# Sequence changes in a minibinder against a ROK family protein

The target was a ROK family protein from Bacilli.

Target sequence: MRGRGLNYICFDIGGTFVKHAVVEANGNILTQDVLPTVHETKDLFVSSLLHIITQYEKNYEVSGIGVSMPGVVDPKVGISITAGAIYSLYGENILEALREAVPYPVTIENDANCALLAEKLNGKAVGNKDVVLLTIGTGIGGAIMVNGQLIHGSQFKSGEFGMMRINHSTNPHQTLHESASTTALVQSYQDHFGKDETINGKEIMMRMRQDEAVEQVVRKWTENIAVAIFNIAAFMNPEKILIGGGISADPLLLPMIMDAAQQNIHWQDFGVPIEICAHKNNAGLLGALYCLLQEPETIKN

Starting binder: ERLLTADDLAFYKEVYRSKSLEEIKALFLGAAVGYLSGDSDDGDGGWDPEDEEFARELLDMDWDEFEARR

Predicted complex (target, then binder):
Amino acid sequence: MRGRGLNYICFDIGGTFVKHAVVEANGNILTQDVLPTVHETKDLFVSSLLHIITQYEKNYEVSGIGVSMPGVVDPKVGISITAGAIYSLYGENILEALREAVPYPVTIENDANCALLAEKLNGKAVGNKDVVLLTIGTGIGGAIMVNGQLIHGSQFKSGEFGMMRINHSTNPHQTLHESASTTALVQSYQDHFGKDETINGKEIMMRMRQDEAVEQVVRKWTENIAVAIFNIAAFMNPEKILIGGGISADPLLLPMIMDAAQQNIHWQDFGVPIEICAHKNNAGLLGALYCLLQEPETIKN
Amino acid sequence: ERLLTADDLAFYKEVYRSKSLEEIKALFLGAAVGYLSGDSDDGDGGWDPEDEEFARELLDMDWDEFEARR
């Protein structure tokens, strides 16, 4: 069945599930689904992607494959230096494996970088050239765009804000992962109210609406986020900082972060606009598409 | 919105040739439970509605009926 528009297959690779979709160049998702992630070997993992590609080829004319990957990724060579929880992919090159197996252009990019590219495609970064993304999830992630281009870093670790430190004098080894992630919020709640293995970030945000003591736990946690935001603003001077991650879906998160940020006496002079990402669960798919669309025709071969 | 297809199951049976259907089921249910409890290392830990829906559907799936379709 030959369509009029070009179709692309995009993958958002997670440690638990692989999301996959057929997407048009304008970001319109024609179909999407998930499969459980294969962890055993690189070859079997690649076979799971090829299984999906073969199924989509039955009904769509495919013009390219875009892949969003967790971990530290060299997007030019295709090696996953790390791959999050998918340990069988550490040191492996799935980009090369896919390019050998399909006749289409294939691109790979880190998941947080894809999230920023999704905002550049049709979200909160349209028309911007200097943007920083901070993602708040199980850990802290991020991405950096300068002059309209992603900054990868010499070891592909640019934007790893989770490794920042903000409490040197109090806890000199504590990272931003341990002070400002959703995992950190859960730990802070349990430190204050006692162990509760059923509690999660979503439930904590719900409870603070009814309980001032919970609200104070959340406010102390947002103070850590605000410190990181100011440090990024002072160092990078971006046009804006975008906040992503599942917890950013709560409409109270941004006001609380802004309350904390505005307590800094220098915020008026050095602060930058802070916005919530437009894209949520589709960010990886759309960022993978954007990365693929930037690929020159001569690299297809 | 689509749950595992018969083609998907056939694929996983080939991938995990040394495992029984019950062992493959146990892998998928374990992943679903881990995701919903927030123990997953997928970044958003239970905040992704589509992944949450898929995890809940795996937990509720009638594996006996599904296997009978092969």
């Amino acid at each position: 069945m030959r369509g009029r528009g070009l179709n692309y297959i995009c993958f958002d690779i997670g440690g638990t599930f692989v999301k996959h979709a057929v997407v048009e160049a304008n970001g319109n998702i024609l179909t999407q689904d998930v499969l459980p992630t294969v962890h055993e070997t690189k070859d079997l993992f690649v076979s799971s992607l090829l299984h999906i590609i073969t199924q989509y080829e039955k009904n769509y004319e495919v013009s390219g494959i875009g892949v969003s990957m967790p971990g530290v990724v060299d997007p030019k060579v295709g090696i996953s230096i790390t791959a999050g929880a998918i340990y069988s992919l550490y040191g492996e090159n799935i980009l090369e494996a896919l390019r050998e197996a399909v006749p289409y252009p294939v691109t790979i990019e880190n998941d947080a970088n894809c999230a920023l590219l999704a905002e550049k495609l049709n979200g909160k970064a349209v028309g911007n050239k200097d943007v920083v993304l901070l993602t708040i999830g199980t850990g802290i992630g991020g991405a950096i765009m300068v002059n309209g281009q992603l900054i990868h870093g010499s070891q592909f670790k640019s934007g790893e804000f989770g490794m920042m430190r903000i409490n040197h004098s109090t806890n000199p080894h504590q990272t931003l992962h341990e002070s400002a992630s959703t995992t950190a919020l859960v730990q802070s709640y349990q430190d204050h109210f006692g162990k509760d293995e059923t509690i999660n970030g979503k439930e904590i945000m719900m409870r603070m609406r009814q309980d001032e003591a919970v609200e104070q736990v959340v406010r102390k946690w947002t103070e850590n986020i605000a410190v990181a935001i100011f440090n990024i603003a002072a160092f990078m001077n971006p046009e804006k900082i975008l906040i992503g991650g599942g917890i950013s879906a709560d409409p109270l998160l941004l006001p609380m972060i802004m309350d904390a940020a505005q307590q800094n006496i220098h915020w008026q002079d050095f602060g930058v606009p802070i916005e919530i990402c437009a894209h949520k669960n589709n960010a990886g798919l759309l960022g993978a598409l954007y990365c693929l669309l930037q690929e020159p025709e001569t690299i297809k071969n | 919105e689509r749950l595992l297809t018969a083609d998907d199951l056939a694929f996983y049976k080939e991938v995990y040739r040394s495992k029984s259907l019950e062992e493959i089921k146990a892998l998928f249910l374990g992943a679903a439970v881990g995701y919903l409890s927030g123990d997953s290392d997928d970044g958003d830990g239970g905040w992704d509605p589509e992944d949450e829906e898929f995890a809940r559907e795996l937990l509720d799936m009638d594996w006996d009926e599904f296997e009978a379709r092969r």

All structures and all effects of sequence changes described here were computed predictions, not measurements.

## 1. V15I/D39E/S40A

With V15I/D39E/S40A, the binder's predicted hold on the target tightened, and this mutant replaced the starting design as the reference. In the binder's first helix, Val15 had rested on target Leu44; the longer Ile15 kept that contact and also reached target Val38. Ala40 gave up the serine's hydrogen bond to target Thr16, and position 39 made no lasting contact as either acid. Elsewhere, binder Lys19 gained a salt bridge to target Glu40. Fuller hydrophobic packing was a plausible source of the gain, although no swap was tested alone.

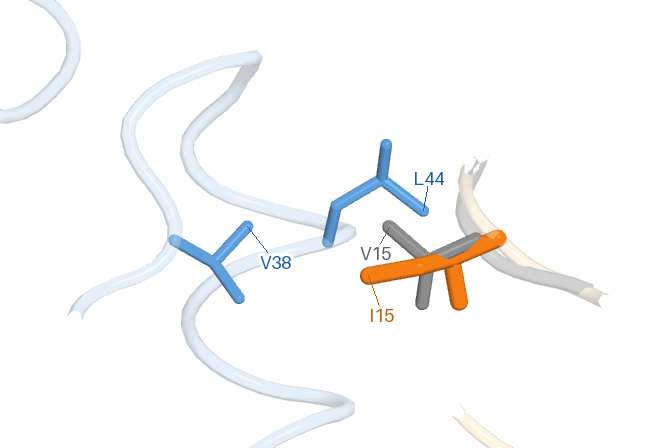
The V15I swap beside target Val38 and Leu44, with the old side chain in gray, the new one in orange and target residues in blue. Only one of the repeated predictions is pictured each time, with dashes for its possible hydrogen bonds; a bond that most other predictions lack is treated as absent in the text.

## 2. Y16F/G38D/D42W

The Y16F/G38D/D42W mutant, modelled with the target, was seemingly a far weaker binder than the reference and was dropped. It could not be placed reliably, leaving only the old contacts as a guide. Binder Asp42 had nestled against target Gly14, Gly15 and Thr16, hydrogen-bonding to the backbone from Gly15 to Phe17. Such a turn suits a small carboxylate, and an indole probably could not substitute. The other swaps altered binder Tyr16, which had lain against target Glu40, and a flexible loop glycine.

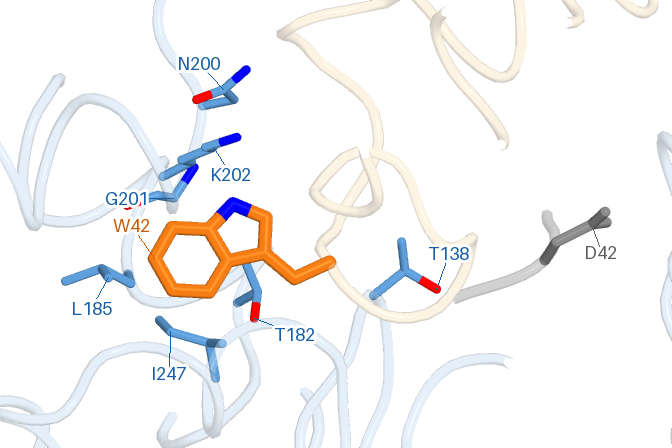
D42W, overlaid on the earlier design's pose, with target residues including Thr138, Thr182, Lys202 and Ile247.

## 3. R2P/G38D/G46D

Once R2P/G38D/G46D was made, the binder was expected to bind worse, so the reference stood. Pro2 lost the arginine's salt bridge to target Asp33. Binder Asp38 made a backbone hydrogen bond to target Asn281, while Asp46 found no regular partner. The binder also shifted, separating its Ile15 from target Val38 and bringing its Asp8 close to target Asp33. Replacing an attraction with a repulsion near that aspartate may have contributed.

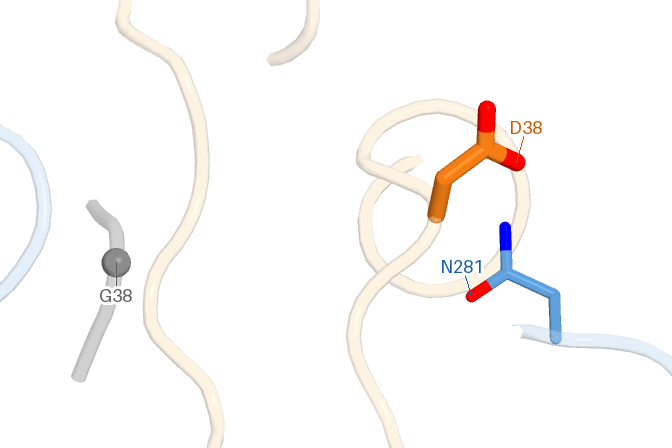
G38D near target Asn281, with the old binder superposed on the new pose.

## 4. V33E/G43S/W47Y

For V33E/G43S/W47Y, the computed consequence was improved binding, and all three swaps were carried forward. Binder Tyr47 lay against target Lys202, Gly246 and Ile247, just as the tryptophan had, so a smaller aromatic ring appeared sufficient. Ser43 lost the glycine's backbone hydrogen bond with target Thr138, and position 33 stayed out of the interface. The new contacts arose elsewhere: binder Tyr35 met target Thr16, and binder Asp41 hydrogen-bonded to the backbone of target Gly15 and Ala85. The swaps may therefore have helped indirectly, by settling the binder's long loop.

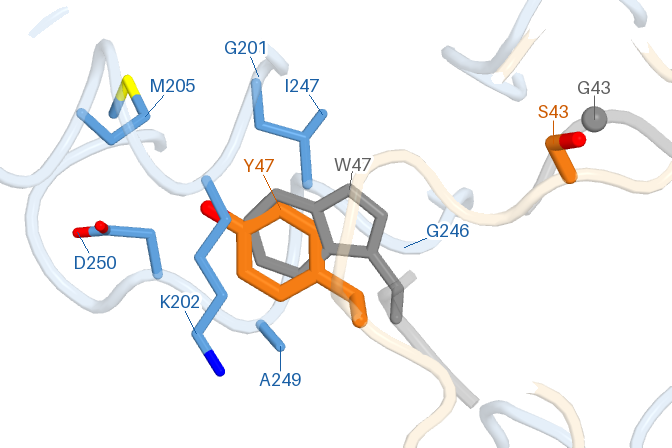
W47Y and G43S, with target residues including Gly201, Lys202, Gly246 and Ile247.

## 5. D44L/D51E/F54W

The complex bearing D44L/D51E/F54W was predicted to be much looser than that of the reference, which was retained. Binder Asp44 had only grazed target Gly246, whereas Leu44 lay among target Asp111, Ala112, Ala115 and Thr135 in a shifted pose. Binder Asp41 lost its recently gained hydrogen bonds. Glu51 preserved the salt bridge to target Lys19 but left target Phe17, and Trp54 held only target Val34, where phenylalanine had also covered Phe17 and Pro36. The leucine's new packing apparently did not repay these losses.

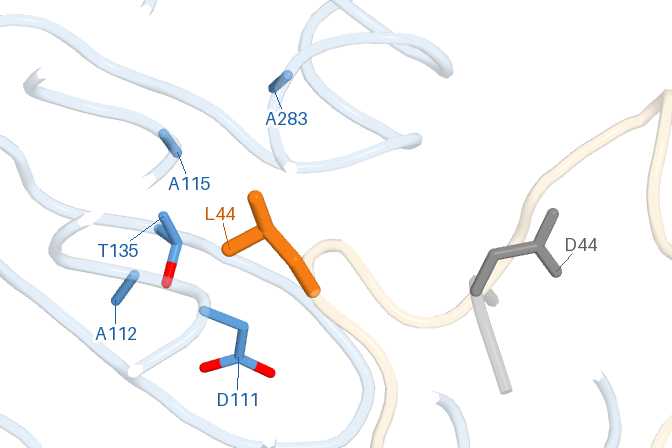
D44L among target Asp111, Ala112, Ala115 and Thr135, with the old binder superposed on the new pose.

## 6. D44S/Y47F/D48P

With D44S/Y47F/D48P, the modelled grip on the target loosened sharply, and the swaps were discarded. Pro48 still touched target Asn281 but could not replace the aspartate's salt bridge to target Lys19. Phe47 no longer held the patch around target Ile247, and Ser44 merely brushed the surface. Tryptophan and tyrosine, which both occupied that patch, each carry a polar group that phenylalanine lacks. That could have mattered, but the neighbouring proline might equally have pulled the ring away.

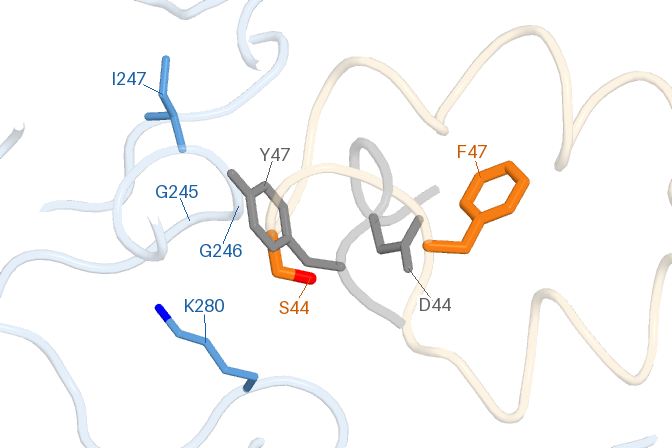
Y47F and D44S with target Gly245, Gly246, Ile247 and Lys280, the old binder overlaid on the new pose.

## 7. R2Q/L4V/G45Q

Modelled in the complex, R2Q/L4V/G45Q looked a much weaker binder and was not kept. Binder Gly45 had made a main-chain hydrogen bond with the backbone of target Lys202; Gln45 instead leaned on target Thr138, and the binder moved. Glycine may be what lets this loop approach so closely. At the binder's N terminus, Gln2 forfeited the salt bridge to target Asp33, and Val4 lost the leucine's already faint contact with the target strand around Leu35.

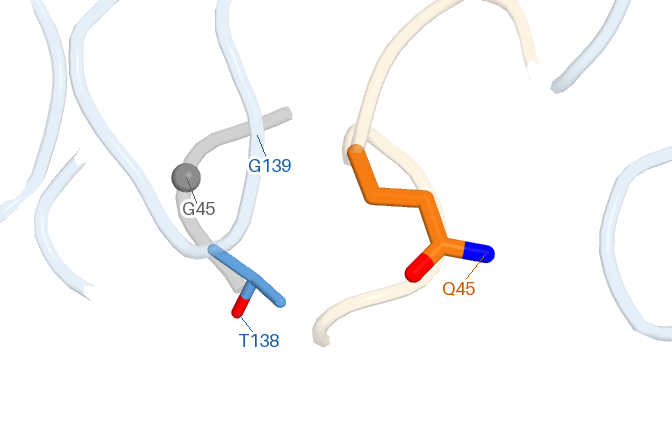
G45Q beside target Thr138 and Gly139, with the old binder superposed on the new pose.

## 8. G30A/E39D/E50P

When G30A/E39D/E50P was introduced, the binder was predicted to bind far worse, leaving the reference unchanged. Direct contacts explained little: none of the replaced residues had engaged the target consistently, and Pro50 only skimmed target Asn281. Yet the pose changed, and binder Asp41 lost hydrogen bonds to target Gly15 and Thr138. An added methyl in the second helix or a proline in the third might have altered the binder's own shape.

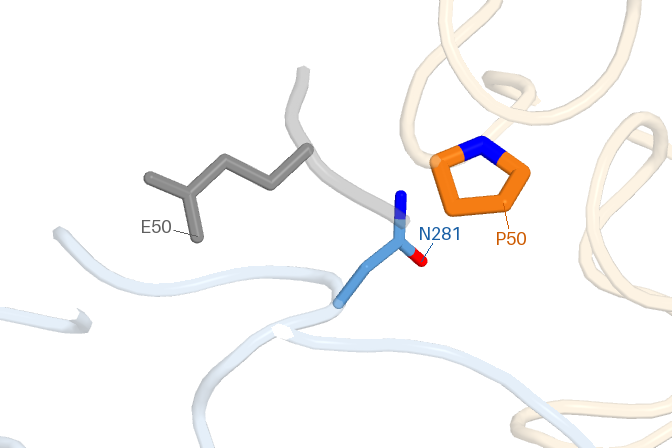
E50P near target Asn281, with the old binder overlaid on the new pose.

## 9. Y12W/Y35T/G46L

The predicted consequence of Y12W/Y35T/G46L was a large loss of binding, and the mutant was set aside. No dependable arrangement of the complex emerged. In the reference, binder Tyr12 had packed against target Pro36 and hydrogen-bonded to its backbone, a geometry tryptophan would struggle to copy. Binder Tyr35 had covered target Thr16 and Phe17, probably beyond a threonine's reach, and Leu46 added bulk where glycine had passed near target Asn200 and Lys202. Any of these could have been responsible.

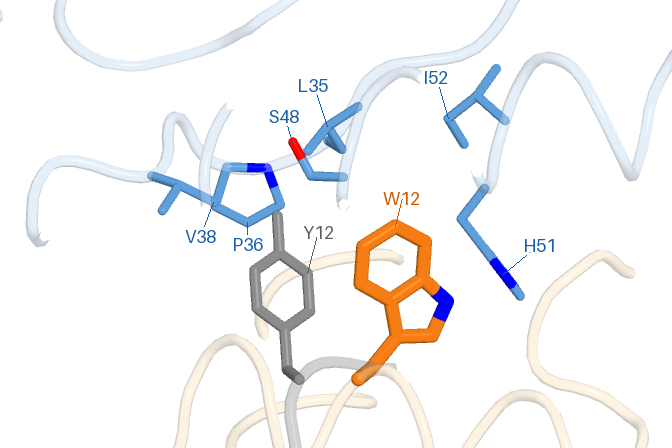
Y12W with target residues including Leu35, Pro36, Val38 and His51.

## 10. E23Q/D51P/F54L

The complex formed with E23Q/D51P/F54L was computed to be tighter, and this mutant became the reference. Leu54 kept the phenylalanine's contacts with target Phe17, Val34 and Pro36 and added Leu35. Pro51 surrendered the salt bridge to target Lys19 but packed against both that lysine and Phe17, while Gln23 stayed clear of the target. The backbones of binder Ala40 and Ser43 also gained hydrogen bonds to target Thr138. Together with mutant 5, this suggested that compact, nonpolar side chains at positions 51 and 54 fitted the target's strands better than large ones, though the swaps were never separated.

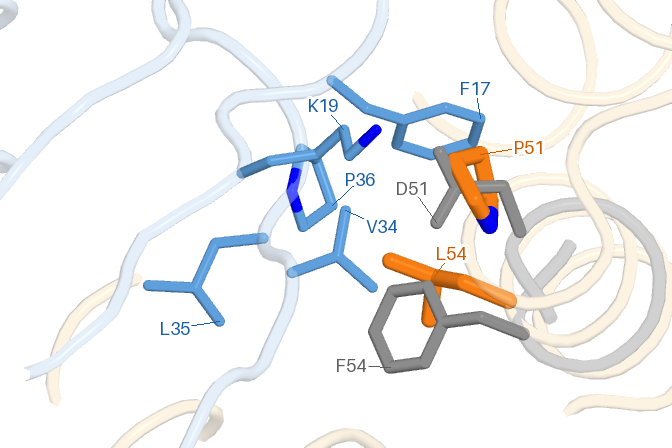
F54L and D51P against target Phe17, Lys19, Val34, Leu35 and Pro36.

## 11. E52I/E57S/L58I

With E52I/E57S/L58I, the binder's predicted hold was essentially unchanged, and the reference stayed. Binder Leu58 had touched target Phe17 and Pro36, whereas Ile58 reached only Phe17. Glu52 had made just a glancing contact with target Asn200, and neither Ile52 nor Ser57 engaged the target. This part of the third helix seemed fairly tolerant.

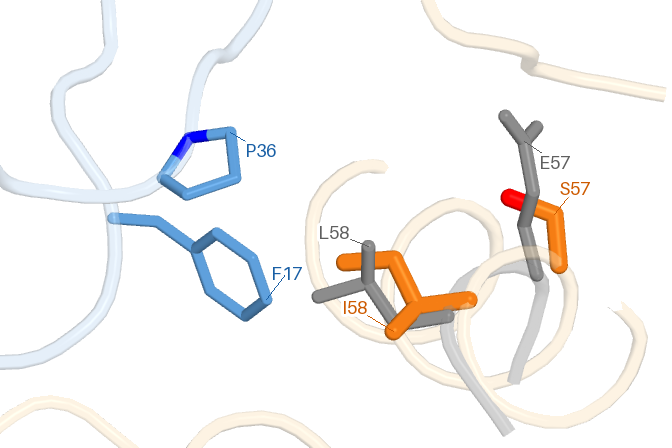
L58I and E57S, shown with target Phe17 and Pro36.

## 12. F28L/L58I/M61N

The F28L/L58I/M61N mutant appeared, as modelled, to be a far weaker binder and was not pursued. Its position on the target was uncertain. Binder Phe28 and Leu58 had both rested on target Pro36, and Met61 had lain outside the interface. Since L58I was tolerated in mutant 11, suspicion fell on the other swaps or on the combination. Shrinking Phe28 as well may have uncovered the target's proline, or losing Met61 may have disturbed the binder's own packing.

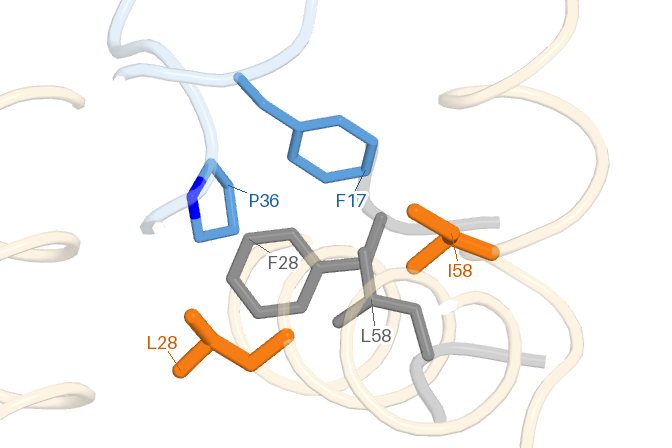
F28L and L58I, overlaid on the earlier design's pose, beside target Phe17 and Pro36.

## 13. D8A/F11R/L27A

After D8A/F11R/L27A, the binder was expected to bind much worse, and the reference was kept. The mutant gave no trustworthy binding mode. Binder Asp8 had touched target Leu35 and hydrogen-bonded to His51, a bond that alanine's side chain cannot make. Binder Phe11 had lain along the target helix at Ser47, Ser48 and His51, where a flexible, charged arginine was probably a poor replacement for a flat ring. Leu27 had scarcely met the target, though it may have supported the binder's fold.

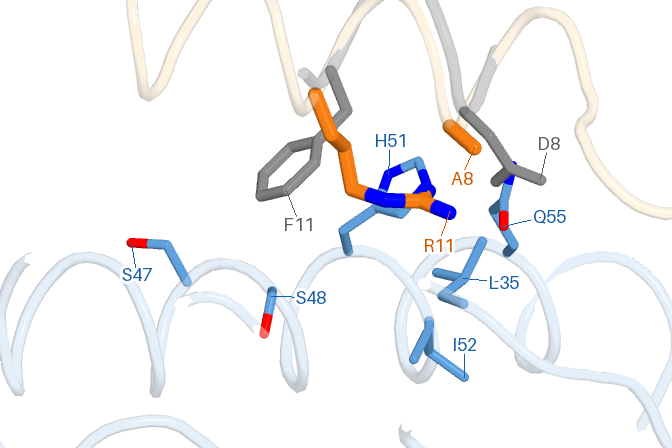
F11R and D8A, overlaid on the earlier design's pose, with target residues including Leu35, Ser47, Ser48 and His51.

## 14. F28L/A40L/D48P

For F28L/A40L/D48P, computed binding worsened greatly, and none of the swaps was adopted. Again the complex was too uncertain to read. Binder Ala40 had hydrogen-bonded through its backbone to target Thr138, where leucine may have been too bulky. D48P removed the charge that paired with target Lys19, and F28L removed the ring on target Pro36. Both had appeared in earlier mutants that fared badly, but always alongside other swaps.

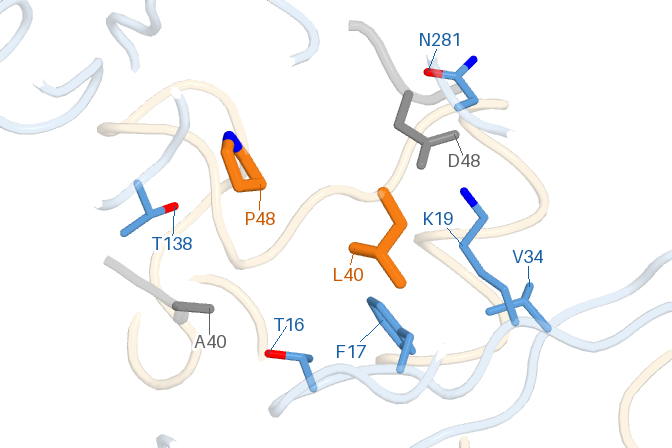
A40L and D48P, overlaid on the earlier design's pose, with target residues including Thr16, Lys19, Thr138 and Asn281.

## 15. D8E/K19E/D41E

The complex bearing D8E/K19E/D41E was predicted to be far looser than that of the reference, which remained in place. Reversing the charge of binder Lys19 abolished its salt bridge to target Glu40. The longer Glu8 lost the hydrogen bond to target His51 and came near target Asp33, a like charge. Glu41 still bonded to the backbone of target Ala85 but lost the link to Thr138. Extra negative charge facing acidic target residues was a reasonable explanation.

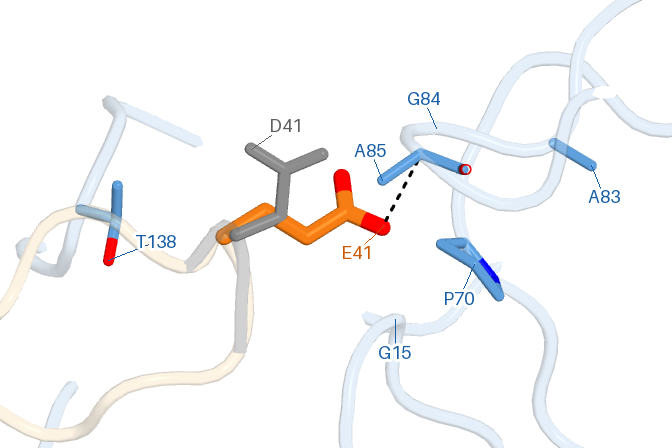
D41E with target residues including Gly15, Gly84, Ala85 and Thr138.

## The final design

The best design was mutant 10, which carried V15I/D39E/S40A, V33E/G43S/W47Y and E23Q/D51P/F54L. It was predicted to bind far better than the starting binder, and its interface was modelled with confidence.

Final binder: ERLLTADDLAFYKEIYRSKSLEQIKALFLGAAEGYLSGEADDSDGGYDPEPEELARELLDMDWDEFEARR

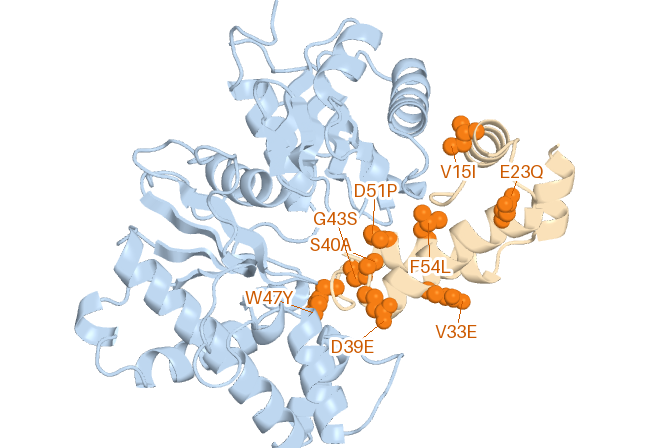
The final complex, with the target in pale blue, the binder in pale orange and side chains that differ from the start as orange spheres.

## What this target wants from a binder

Because the swaps came in groups, preferences at single positions remained inferences. Along the binder's first helix, the predictions favored a short acid at position 8 for target His51, an aromatic ring at 11 against the target helix, tyrosine at 12 for target Pro36, and isoleucine at 15 across target Val38 and Leu44. Binder Tyr16 and Lys19 supplied a hydrogen bond and a positive charge for target Glu40.

Around target Phe17 and Pro36, they favored hydrophobic cover: aromatics at binder positions 28 and 35, and compact nonpolar residues at 51, 54, 55 and 58.

In the long loop, they favored small residues able to hydrogen-bond at close range: binder Asp42 at the target's Gly15 turn, Asp41 at target Ala85, Ala40 and Ser43 at target Thr138, Asp44 at target Gly246, and Gly45 at target Gly201 and Lys202. A polar aromatic at 47 covered target Ile247, and an acid at 48 paired with target Lys19.

The predictions disfavored mutants that put bulky side chains at the loop's small positions, placed proline at 48, removed the rings at 11, 28 or 35, or brought acids toward target Asp33 and Glu40.